# Fitting a nanobody to a helical face of RelE

A tyrosine projects from a helix of the toxin RelE from Alphaproteobacteria, offering a binder both a ring to lean against and a hydrogen-bonding partner. RelE is the target here, and the binder is a 116-residue nanobody. All structures and binding effects described below are computed predictions, not measurements.

Target sequence: MQIVSKKTLVAFWTRHPQAKGPLTAWYLAVDKVEWKTSADIKNQFGANVDFVSDNRAIFDIAGNKYRVIVHVSYTYKRVLIKFVGTHAEYAR

Starting nanobody: QLQLVESGGGLVQAGGSLRLSCTASGSYDVIGWFRQGPGKEREFVAVIFADGGGTYYVDSVKGRFTISRDNAKNTLYLQMNSLKSEDTAVYYCAAMGSGDNYTSYWGKGTRVTVSS

This is the structural model for those sequences.
């Protein structure tokens, strides 16, 4: 998938250096694959992904320490990062 | 384009050790290892940052696997100790380009088989 808004990840891990490893691992895993449907995402991430509305997914990173919310375009094979934060920031 | 070439895969008994290598043809911001076991999705193993920003491992390999690199040879290593049958997989070297390059680069993989 083509990931849009990588700068959002970089800005977040600049403030939270311990997130750099887990979020880079997530980035590499997503960039490699092409998702045809949400089933492909669920097969790849299992319990660490939830779907909340039309073509949006919420990822749990590093044992629920961080949340990444994306919009997925299956037609354009693109992932737009909408939110990156700690679990506490997301719960607000 | 960054090219990544893995080597060092093979057959090893459970409890044994193996070292994987990955030679990179250019610069990157982060480089690491993924693996894909039989009938499984490709999963993260470990990464190391080129700027000295440290290492990160999946919990299942922590304390058994060590990622390192030799900057003079532009070579990445994965030292795998206390190998288990669950570690059987094709191991892939992966990197993210340097600077504003958002592209990921992947090797063709090296097979590791852990027998009981």

Numbering runs sequentially along each chain, not by an antibody scheme. The target's tyrosine, Tyr27, belongs to a helical stretch from Lys20 to Lys32, which the nanobody covers largely with aromatic side chains. Each trial modifies the running best, and only substitutions that improve on it are carried forward.

## Trial 1: Met96 to Leu

The binder's Met96 rests against target Tyr27. The Leu variant is predicted to perform better than the starting design and becomes the running best.

Leu96 touches both Tyr27 and Leu28 of the target, while binder Tyr102 gains contact with target Val10. A branched side chain probably fills this hydrophobic patch more snugly than flexible methionine.

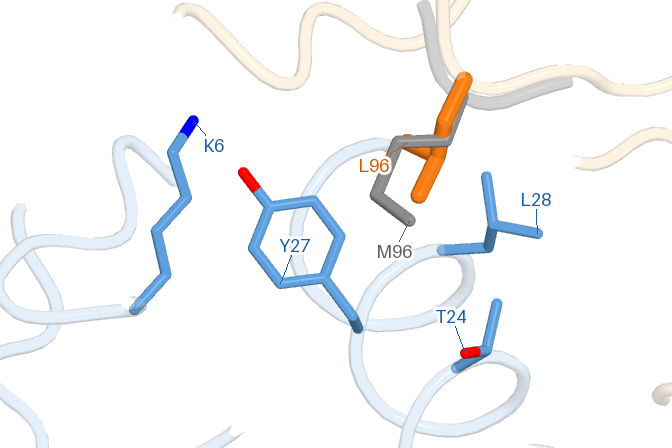
Met96 to Leu, with the old side chain gray, the new one orange, and target Lys6, Thr24, Tyr27 and Leu28 blue. Each close-up shows one of several predicted models, with close polar atoms joined by dashes; only those that persist from model to model count as bonds in the text.

## Trial 2: Tyr56 to Ile

The binder's Tyr56 lies across target Gly21, Pro22 and Ala25. In the model, isoleucine seems to hurt binding badly.

No reliable bound arrangement emerges. These small target residues form a shallow surface, which a broad ring probably covers better than a short, branched chain.

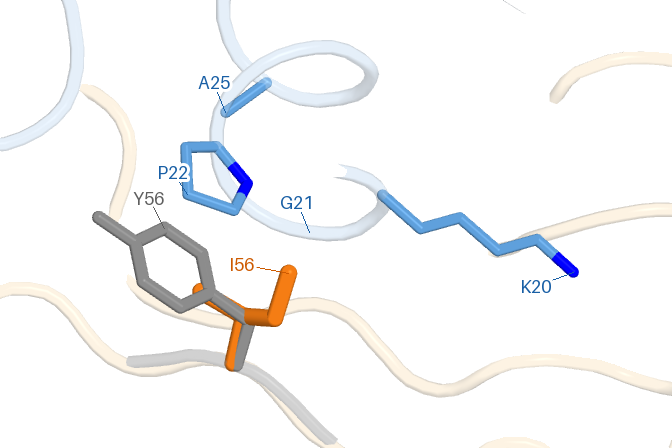
Tyr56 to Ile, overlaid on the earlier pose, with target Lys20, Gly21, Pro22 and Ala25.

## Trial 3: Phe49 to Tyr and Leu96 to Glu

The binder's Phe49 touches target Lys20, Gly21 and Thr24, while Leu96 meets target Tyr27 and Leu28. With both substitutions, the nanobody is expected to bind far worse.

The complex is too uncertain to assign contacts. Burying glutamate's charge in a hydrophobic patch is a plausible cause, but the two effects cannot be separated.

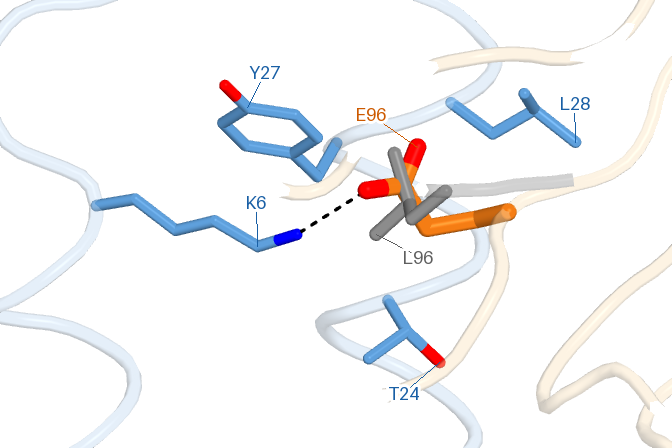
Leu96 to Glu, with target Lys6, Thr24, Tyr27 and Leu28.

## Trial 4: Ser104 to Arg

The binder's Ser104 sits against target Asp31 and hydrogen-bonds to it. The prediction is that arginine greatly weakens binding.

The nanobody finds no convincing placement. Although arginine complements aspartate in charge, it is probably too long for a gap that serine already spans.

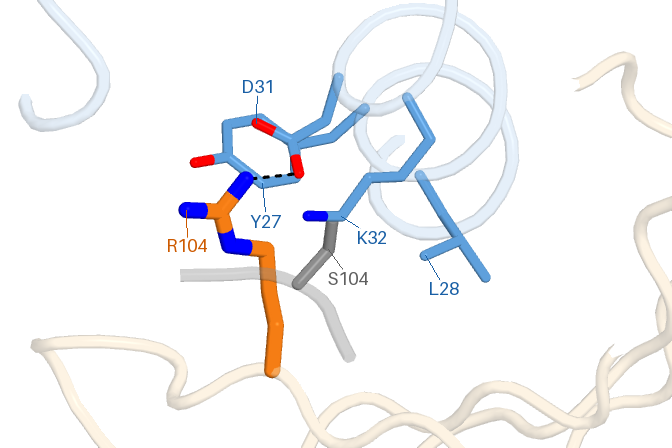
Ser104 to Arg, with target Tyr27, Leu28, Asp31 and Lys32.

## Trial 5: Leu96 to Trp

The binder's Leu96 nestles against target Tyr27 and Leu28. With tryptophan here, predicted affinity drops sharply.

No dependable complex is obtained. The indole is hydrophobic, but it may be too bulky for a space that accepts leucine or methionine.

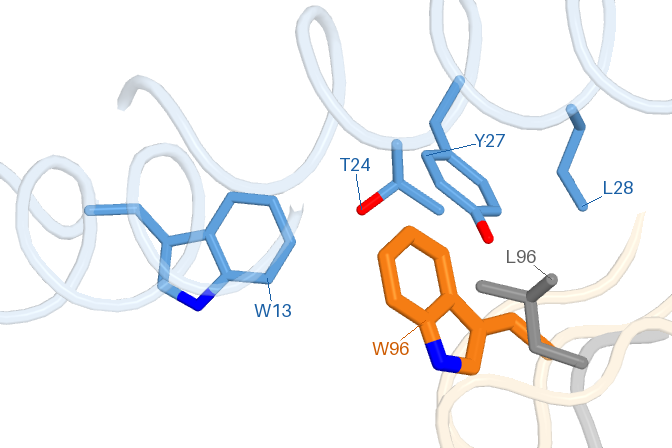
Leu96 to Trp, with target Trp13, Thr24, Tyr27 and Leu28.

## Trial 6: Leu96 to Ser

Serine replaces the same leucine beside target Tyr27 and Leu28. The computed effect on affinity is strongly detrimental.

The binding geometry is again unresolved. Small, polar serine probably leaves the patch unfilled, suggesting that position 96 needs both moderate size and nonpolar character.

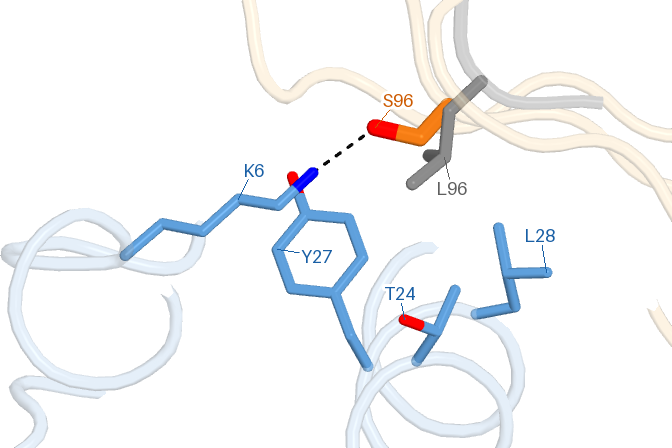
Leu96 to Ser, with target Lys6, Thr24, Tyr27 and Leu28.

## Trial 7: Asn101 to Gly and Ser104 to Val

The backbone of binder Asn101 hydrogen-bonds to target Lys6, and Ser104 bonds to target Asp31. This variant is predicted to perform far worse than the running best.

It yields no trustworthy pose. Glycine may loosen the loop, and valine lacks serine's hydroxyl, so either could be responsible.

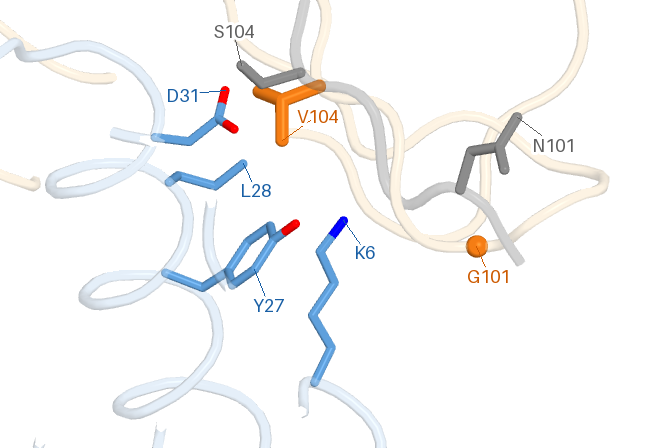
Asn101 to Gly and Ser104 to Val, with target Lys6, Tyr27, Leu28 and Asp31.

## Trial 8: Tyr56 to Phe

This substitution removes the hydroxyl from the binder ring covering target Gly21, Pro22 and Ala25. In the model, it seems to hurt binding.

Phe56 retains Gly21 and Pro22 but loses Ala25. The penalty is milder than with isoleucine, suggesting that ring and hydroxyl each contribute.

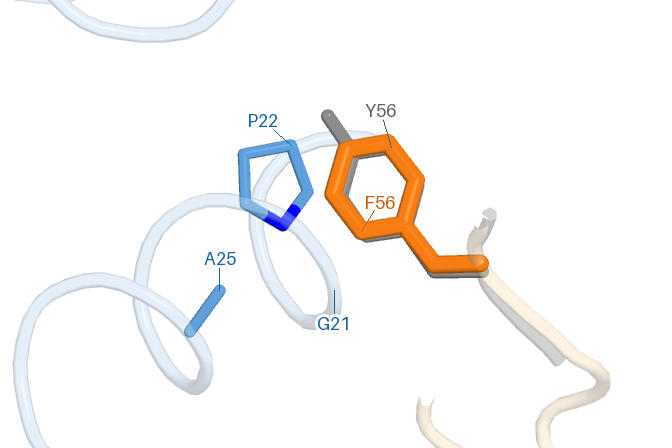
Tyr56 to Phe, with target Gly21, Pro22 and Ala25.

## Trial 9: Gly97 to Asp and Tyr102 to Trp

The binder's Gly97 has no persistent target contact. Its Tyr102 touches target Lys6, Val10 and Tyr27, and bonds to Tyr27 through its own backbone. With both substitutions, the nanobody is expected to bind better, and both are carried forward.

Trp102 preserves those interactions and adds target Trp13, while Asp97 remains unengaged. The larger ring is the likelier source of the gain, although Asp97 could influence loop shape.

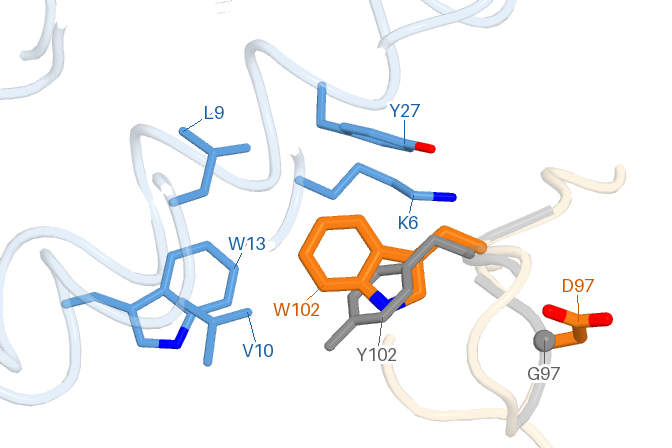
Gly97 to Asp and Tyr102 to Trp, with target Lys6, Leu9, Val10, Trp13 and Tyr27.

## Trial 10: Tyr56 to Trp

A larger ring now replaces binder Tyr56 over target Gly21, Pro22 and Ala25. The prediction is that binding weakens greatly.

Trp56 keeps Gly21 and Pro22 but misses Ala25, while binder Ser104 gains contacts with target Asp31. Phenylalanine lost Ala25 at less cost, so the contacts alone do not explain the size of this penalty.

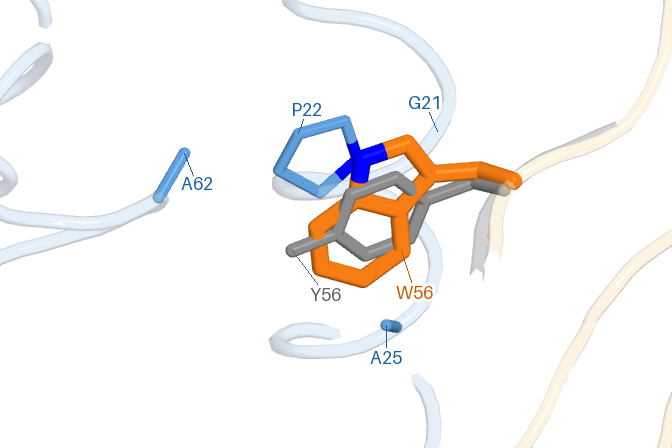
Tyr56 to Trp, with target Gly21, Pro22, Ala25 and Ala62.

## Trial 11: Phe49 to Tyr and Tyr56 to Ile

These binder rings share target Gly21, with Phe49 also covering Lys20 and Thr24, and Tyr56 covering Pro22 and Ala25. Under the paired substitutions, predicted affinity falls steeply.

The nanobody shifts, so that Tyr49 takes over the former patch of Tyr56 and Ile56 only grazes Ala25. Target Lys20 trades its salt bridge with binder Asp51 for one with binder Asp29. Isoleucine was damaging alone and may suffice to explain the loss.

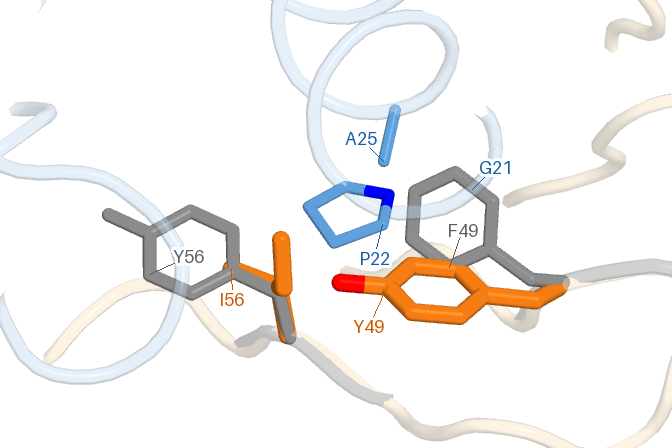
Phe49 to Tyr and Tyr56 to Ile, with the old binder overlaid on the new pose beside target Gly21, Pro22 and Ala25.

## Trial 12: Trp102 to Phe

The binder's Trp102 contacts target Lys6, Val10, Trp13 and Tyr27, with a backbone hydrogen bond to the last. The computed effect of phenylalanine is strongly detrimental.

Phe102 touches the same residues, but the hydrogen bond disappears, and target Thr24 meets binder Leu96 instead of Phe49. Tyrosine and tryptophan both supported that bond, so the smaller ring may seat the loop differently.

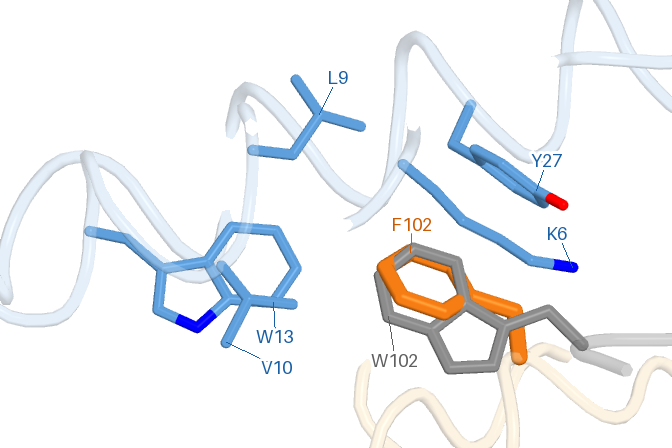
Trp102 to Phe, with target Lys6, Leu9, Val10, Trp13 and Tyr27.

## Trial 13: Phe49 to Tyr and Asp100 to Gly

The binder's Phe49 lies against target Lys20, Gly21 and Thr24, and the backbone of its Asp100 bonds to target Lys6. The variant is predicted to perform far worse than the running best.

Tyr49 still touches Lys20 and hydrogen-bonds to the Gly21 backbone, but leaves Thr24. Gly100 releases Lys6, and binder Asp51 loses its salt bridge to Lys20. The new hydrogen bond apparently cannot repay these losses, though neither substitution is isolated.

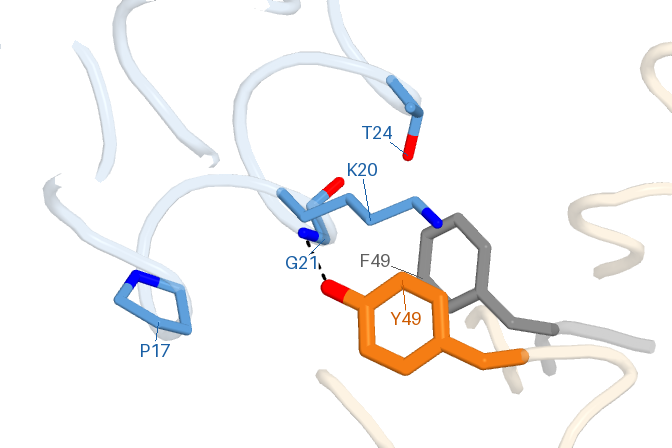
Phe49 to Tyr, with target Pro17, Lys20, Gly21 and Thr24.

## Trial 14: Tyr56 to Lys

Lysine replaces the binder ring over target Gly21, Pro22 and Ala25. In the model, this seems to hurt binding severely.

No well-defined complex results. A flexible, charged chain probably makes a poor cover for a patch with no acidic side chain.

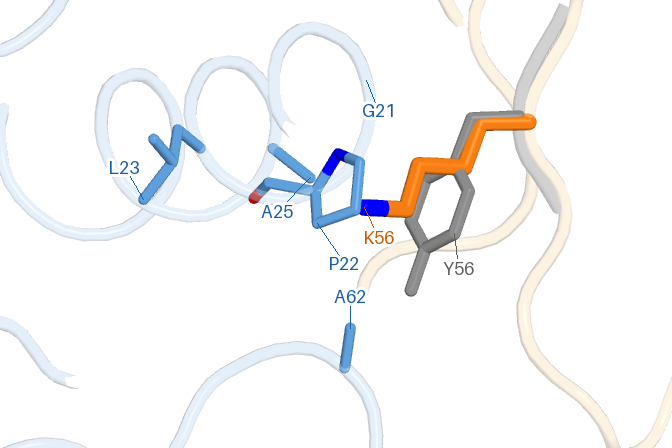
Tyr56 to Lys, overlaid on the earlier pose, with target Gly21, Pro22, Leu23, Ala25 and Ala62.

## Trial 15: Asp100 to Ser and Trp102 to Phe

The binder's Asp100 and Trp102 make backbone hydrogen bonds to target Lys6 and Tyr27, respectively, and the indole touches both of these plus Val10 and Trp13. With both substitutions, the nanobody is expected to bind far worse.

Phe102 keeps its neighbors, but both bonds vanish and the pose moves, separating binder Phe44 from target Ala25. Phe102 alone was already very costly, so the role of Ser100 is unclear.

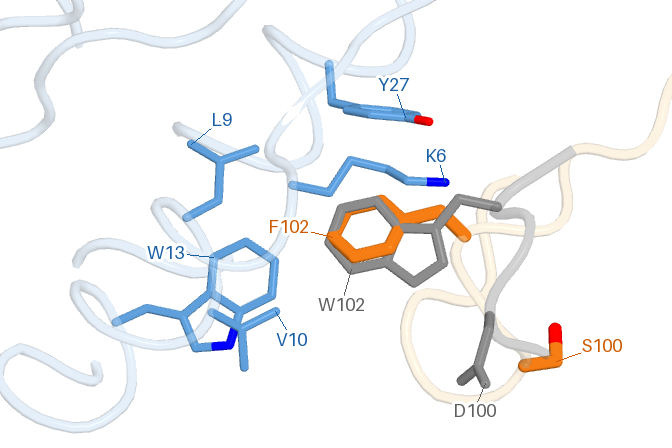
Asp100 to Ser and Trp102 to Phe, with target Lys6, Leu9, Val10, Trp13 and Tyr27.

## Trial 16: Asp51 to Gly and Tyr56 to Ala

The binder's Asp51 forms a salt bridge with target Lys20, while Tyr56 covers target Gly21, Pro22 and Ala25. When both are shortened, predicted affinity goes down sharply.

Neither replacement holds on to the target. The nanobody repositions, and its Asp29 pairs with Lys20. Given the other results at position 56, losing the ring is a likely contributor.

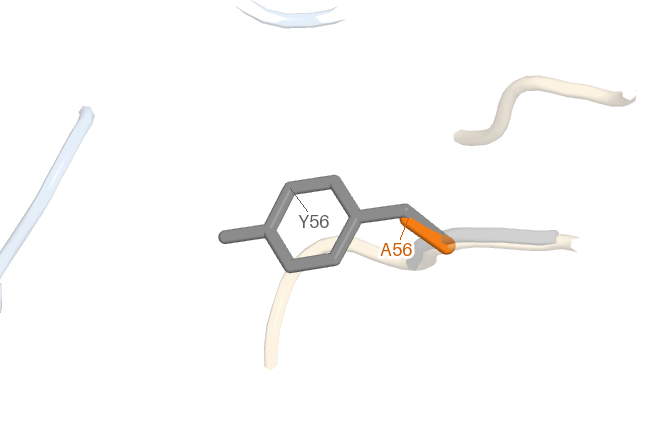
Tyr56 to Ala, with the old binder overlaid on the new pose and no target residue near enough to draw.

## Trial 17: Ser98 to Tyr

The binder's Ser98 lies in the loop between Leu96 and Trp102 and makes no lasting target contact. The computed effect of tyrosine is beneficial, and it joins the running best.

Tyr98 reaches target Trp13 and Lys20 and hydrogen-bonds to Thr24. Binder Trp102 also gains target Leu9, and binder Glu41 meets target Asn43. Bridging the two helices appears to outweigh the loss of the binder's Asp51 salt bridge, its Asn101 bond to Lys6 and its Phe49 contact with Thr24.

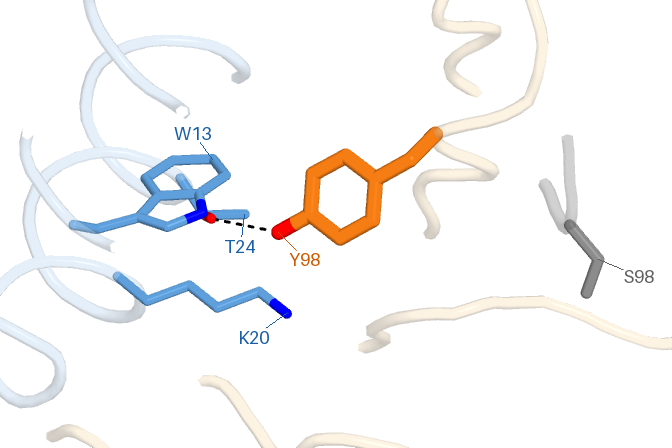
Ser98 to Tyr, with the old binder overlaid on the new pose beside target Trp13, Lys20 and Thr24.

## Trial 18: Leu96 to Met and Tyr98 to Ala

The binder's Leu96 touches target Tyr27 and Leu28, and its Tyr98 engages target Trp13, Lys20 and Thr24. The variant is predicted to perform worse than the running best.

Met96 retains only Tyr27 and Ala98 falls short of the target, although binder Phe49 regains Thr24. Each substitution undoes contacts that accompanied an earlier gain, so both probably contribute.

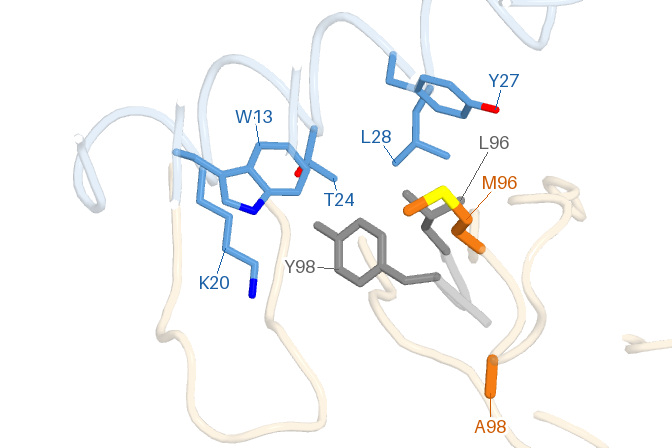
Leu96 to Met and Tyr98 to Ala, with target Trp13, Lys20, Thr24, Tyr27 and Leu28.

## Trial 19: Phe49 to Tyr and Ser104 to Val

The binder's Phe49 now touches target Lys20 and Gly21, and Ser104 hydrogen-bonds to target Asp31. The prediction is that this pair greatly weakens binding.

Tyr49 adds hydrogen bonds to target Thr24 and the backbone of Lys20 and Gly21, but binder Tyr98 loses its contacts. Val104 touches target Leu28 and Asp31 without serine's hydrogen bond. The two tyrosines may compete for one site, and the lost Asp31 bond may add to the cost.

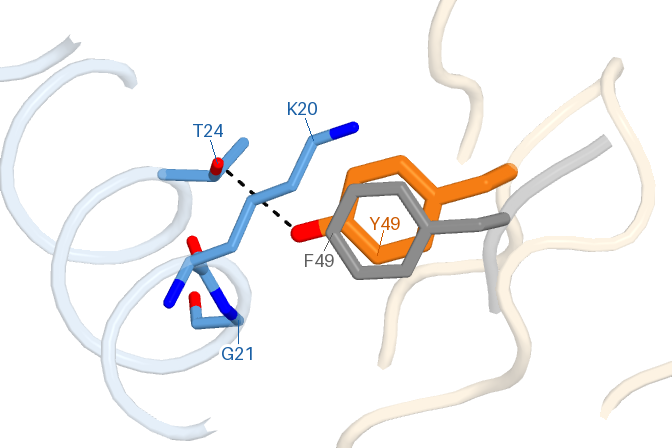
Phe49 to Tyr, with target Lys20, Gly21 and Thr24.

## The resulting design

The overall best is the design from trial 17, carrying Met96 to Leu, Gly97 to Asp, Ser98 to Tyr and Tyr102 to Trp. It is predicted to bind far better than the starting nanobody, and its interface is modelled with confidence.

Final nanobody: QLQLVESGGGLVQAGGSLRLSCTASGSYDVIGWFRQGPGKEREFVAVIFADGGGTYYVDSVKGRFTISRDNAKNTLYLQMNSLKSEDTAVYYCAALDYGDNWTSYWGKGTRVTVSS

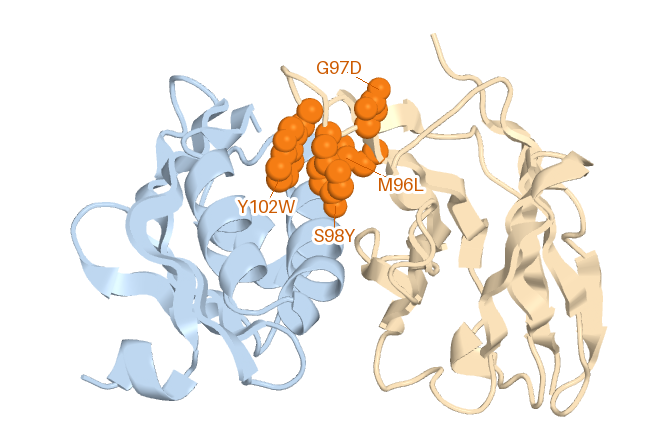
The whole final complex, with the target pale blue, the binder pale orange and side chains that differ from the start as orange spheres.

## What RelE wants from a binder

The predictions favor a loop that spans both target helices. On the binder, this means a medium-sized hydrophobic leucine at 96 against Tyr27 and Leu28, a tyrosine at 98 reaching Trp13, Lys20 and Thr24, and a tryptophan at 102 among Lys6, Leu9, Val10, Trp13 and Tyr27. Asp97 accompanies these without separate evidence of benefit.

Around that core, they favor tyrosine at binder position 56 over target Gly21 and Pro22, and a small hydrogen-bonding serine at 104 beside target Asp31. Phenylalanine is the safer choice at 49, although tyrosine appears there only alongside other substitutions. The binder's Val30, Phe34, Phe44 and Trp106 supply further hydrophobic cover but are untested.

The predictions disfavor replacing Tyr56, even with another aromatic residue, as well as a bulky or polar side chain at 96, phenylalanine at 102 and arginine at 104. On this surface, they reward side chains that fit the available space, while an added hydrogen bond or an opposite charge is no assurance of a gain.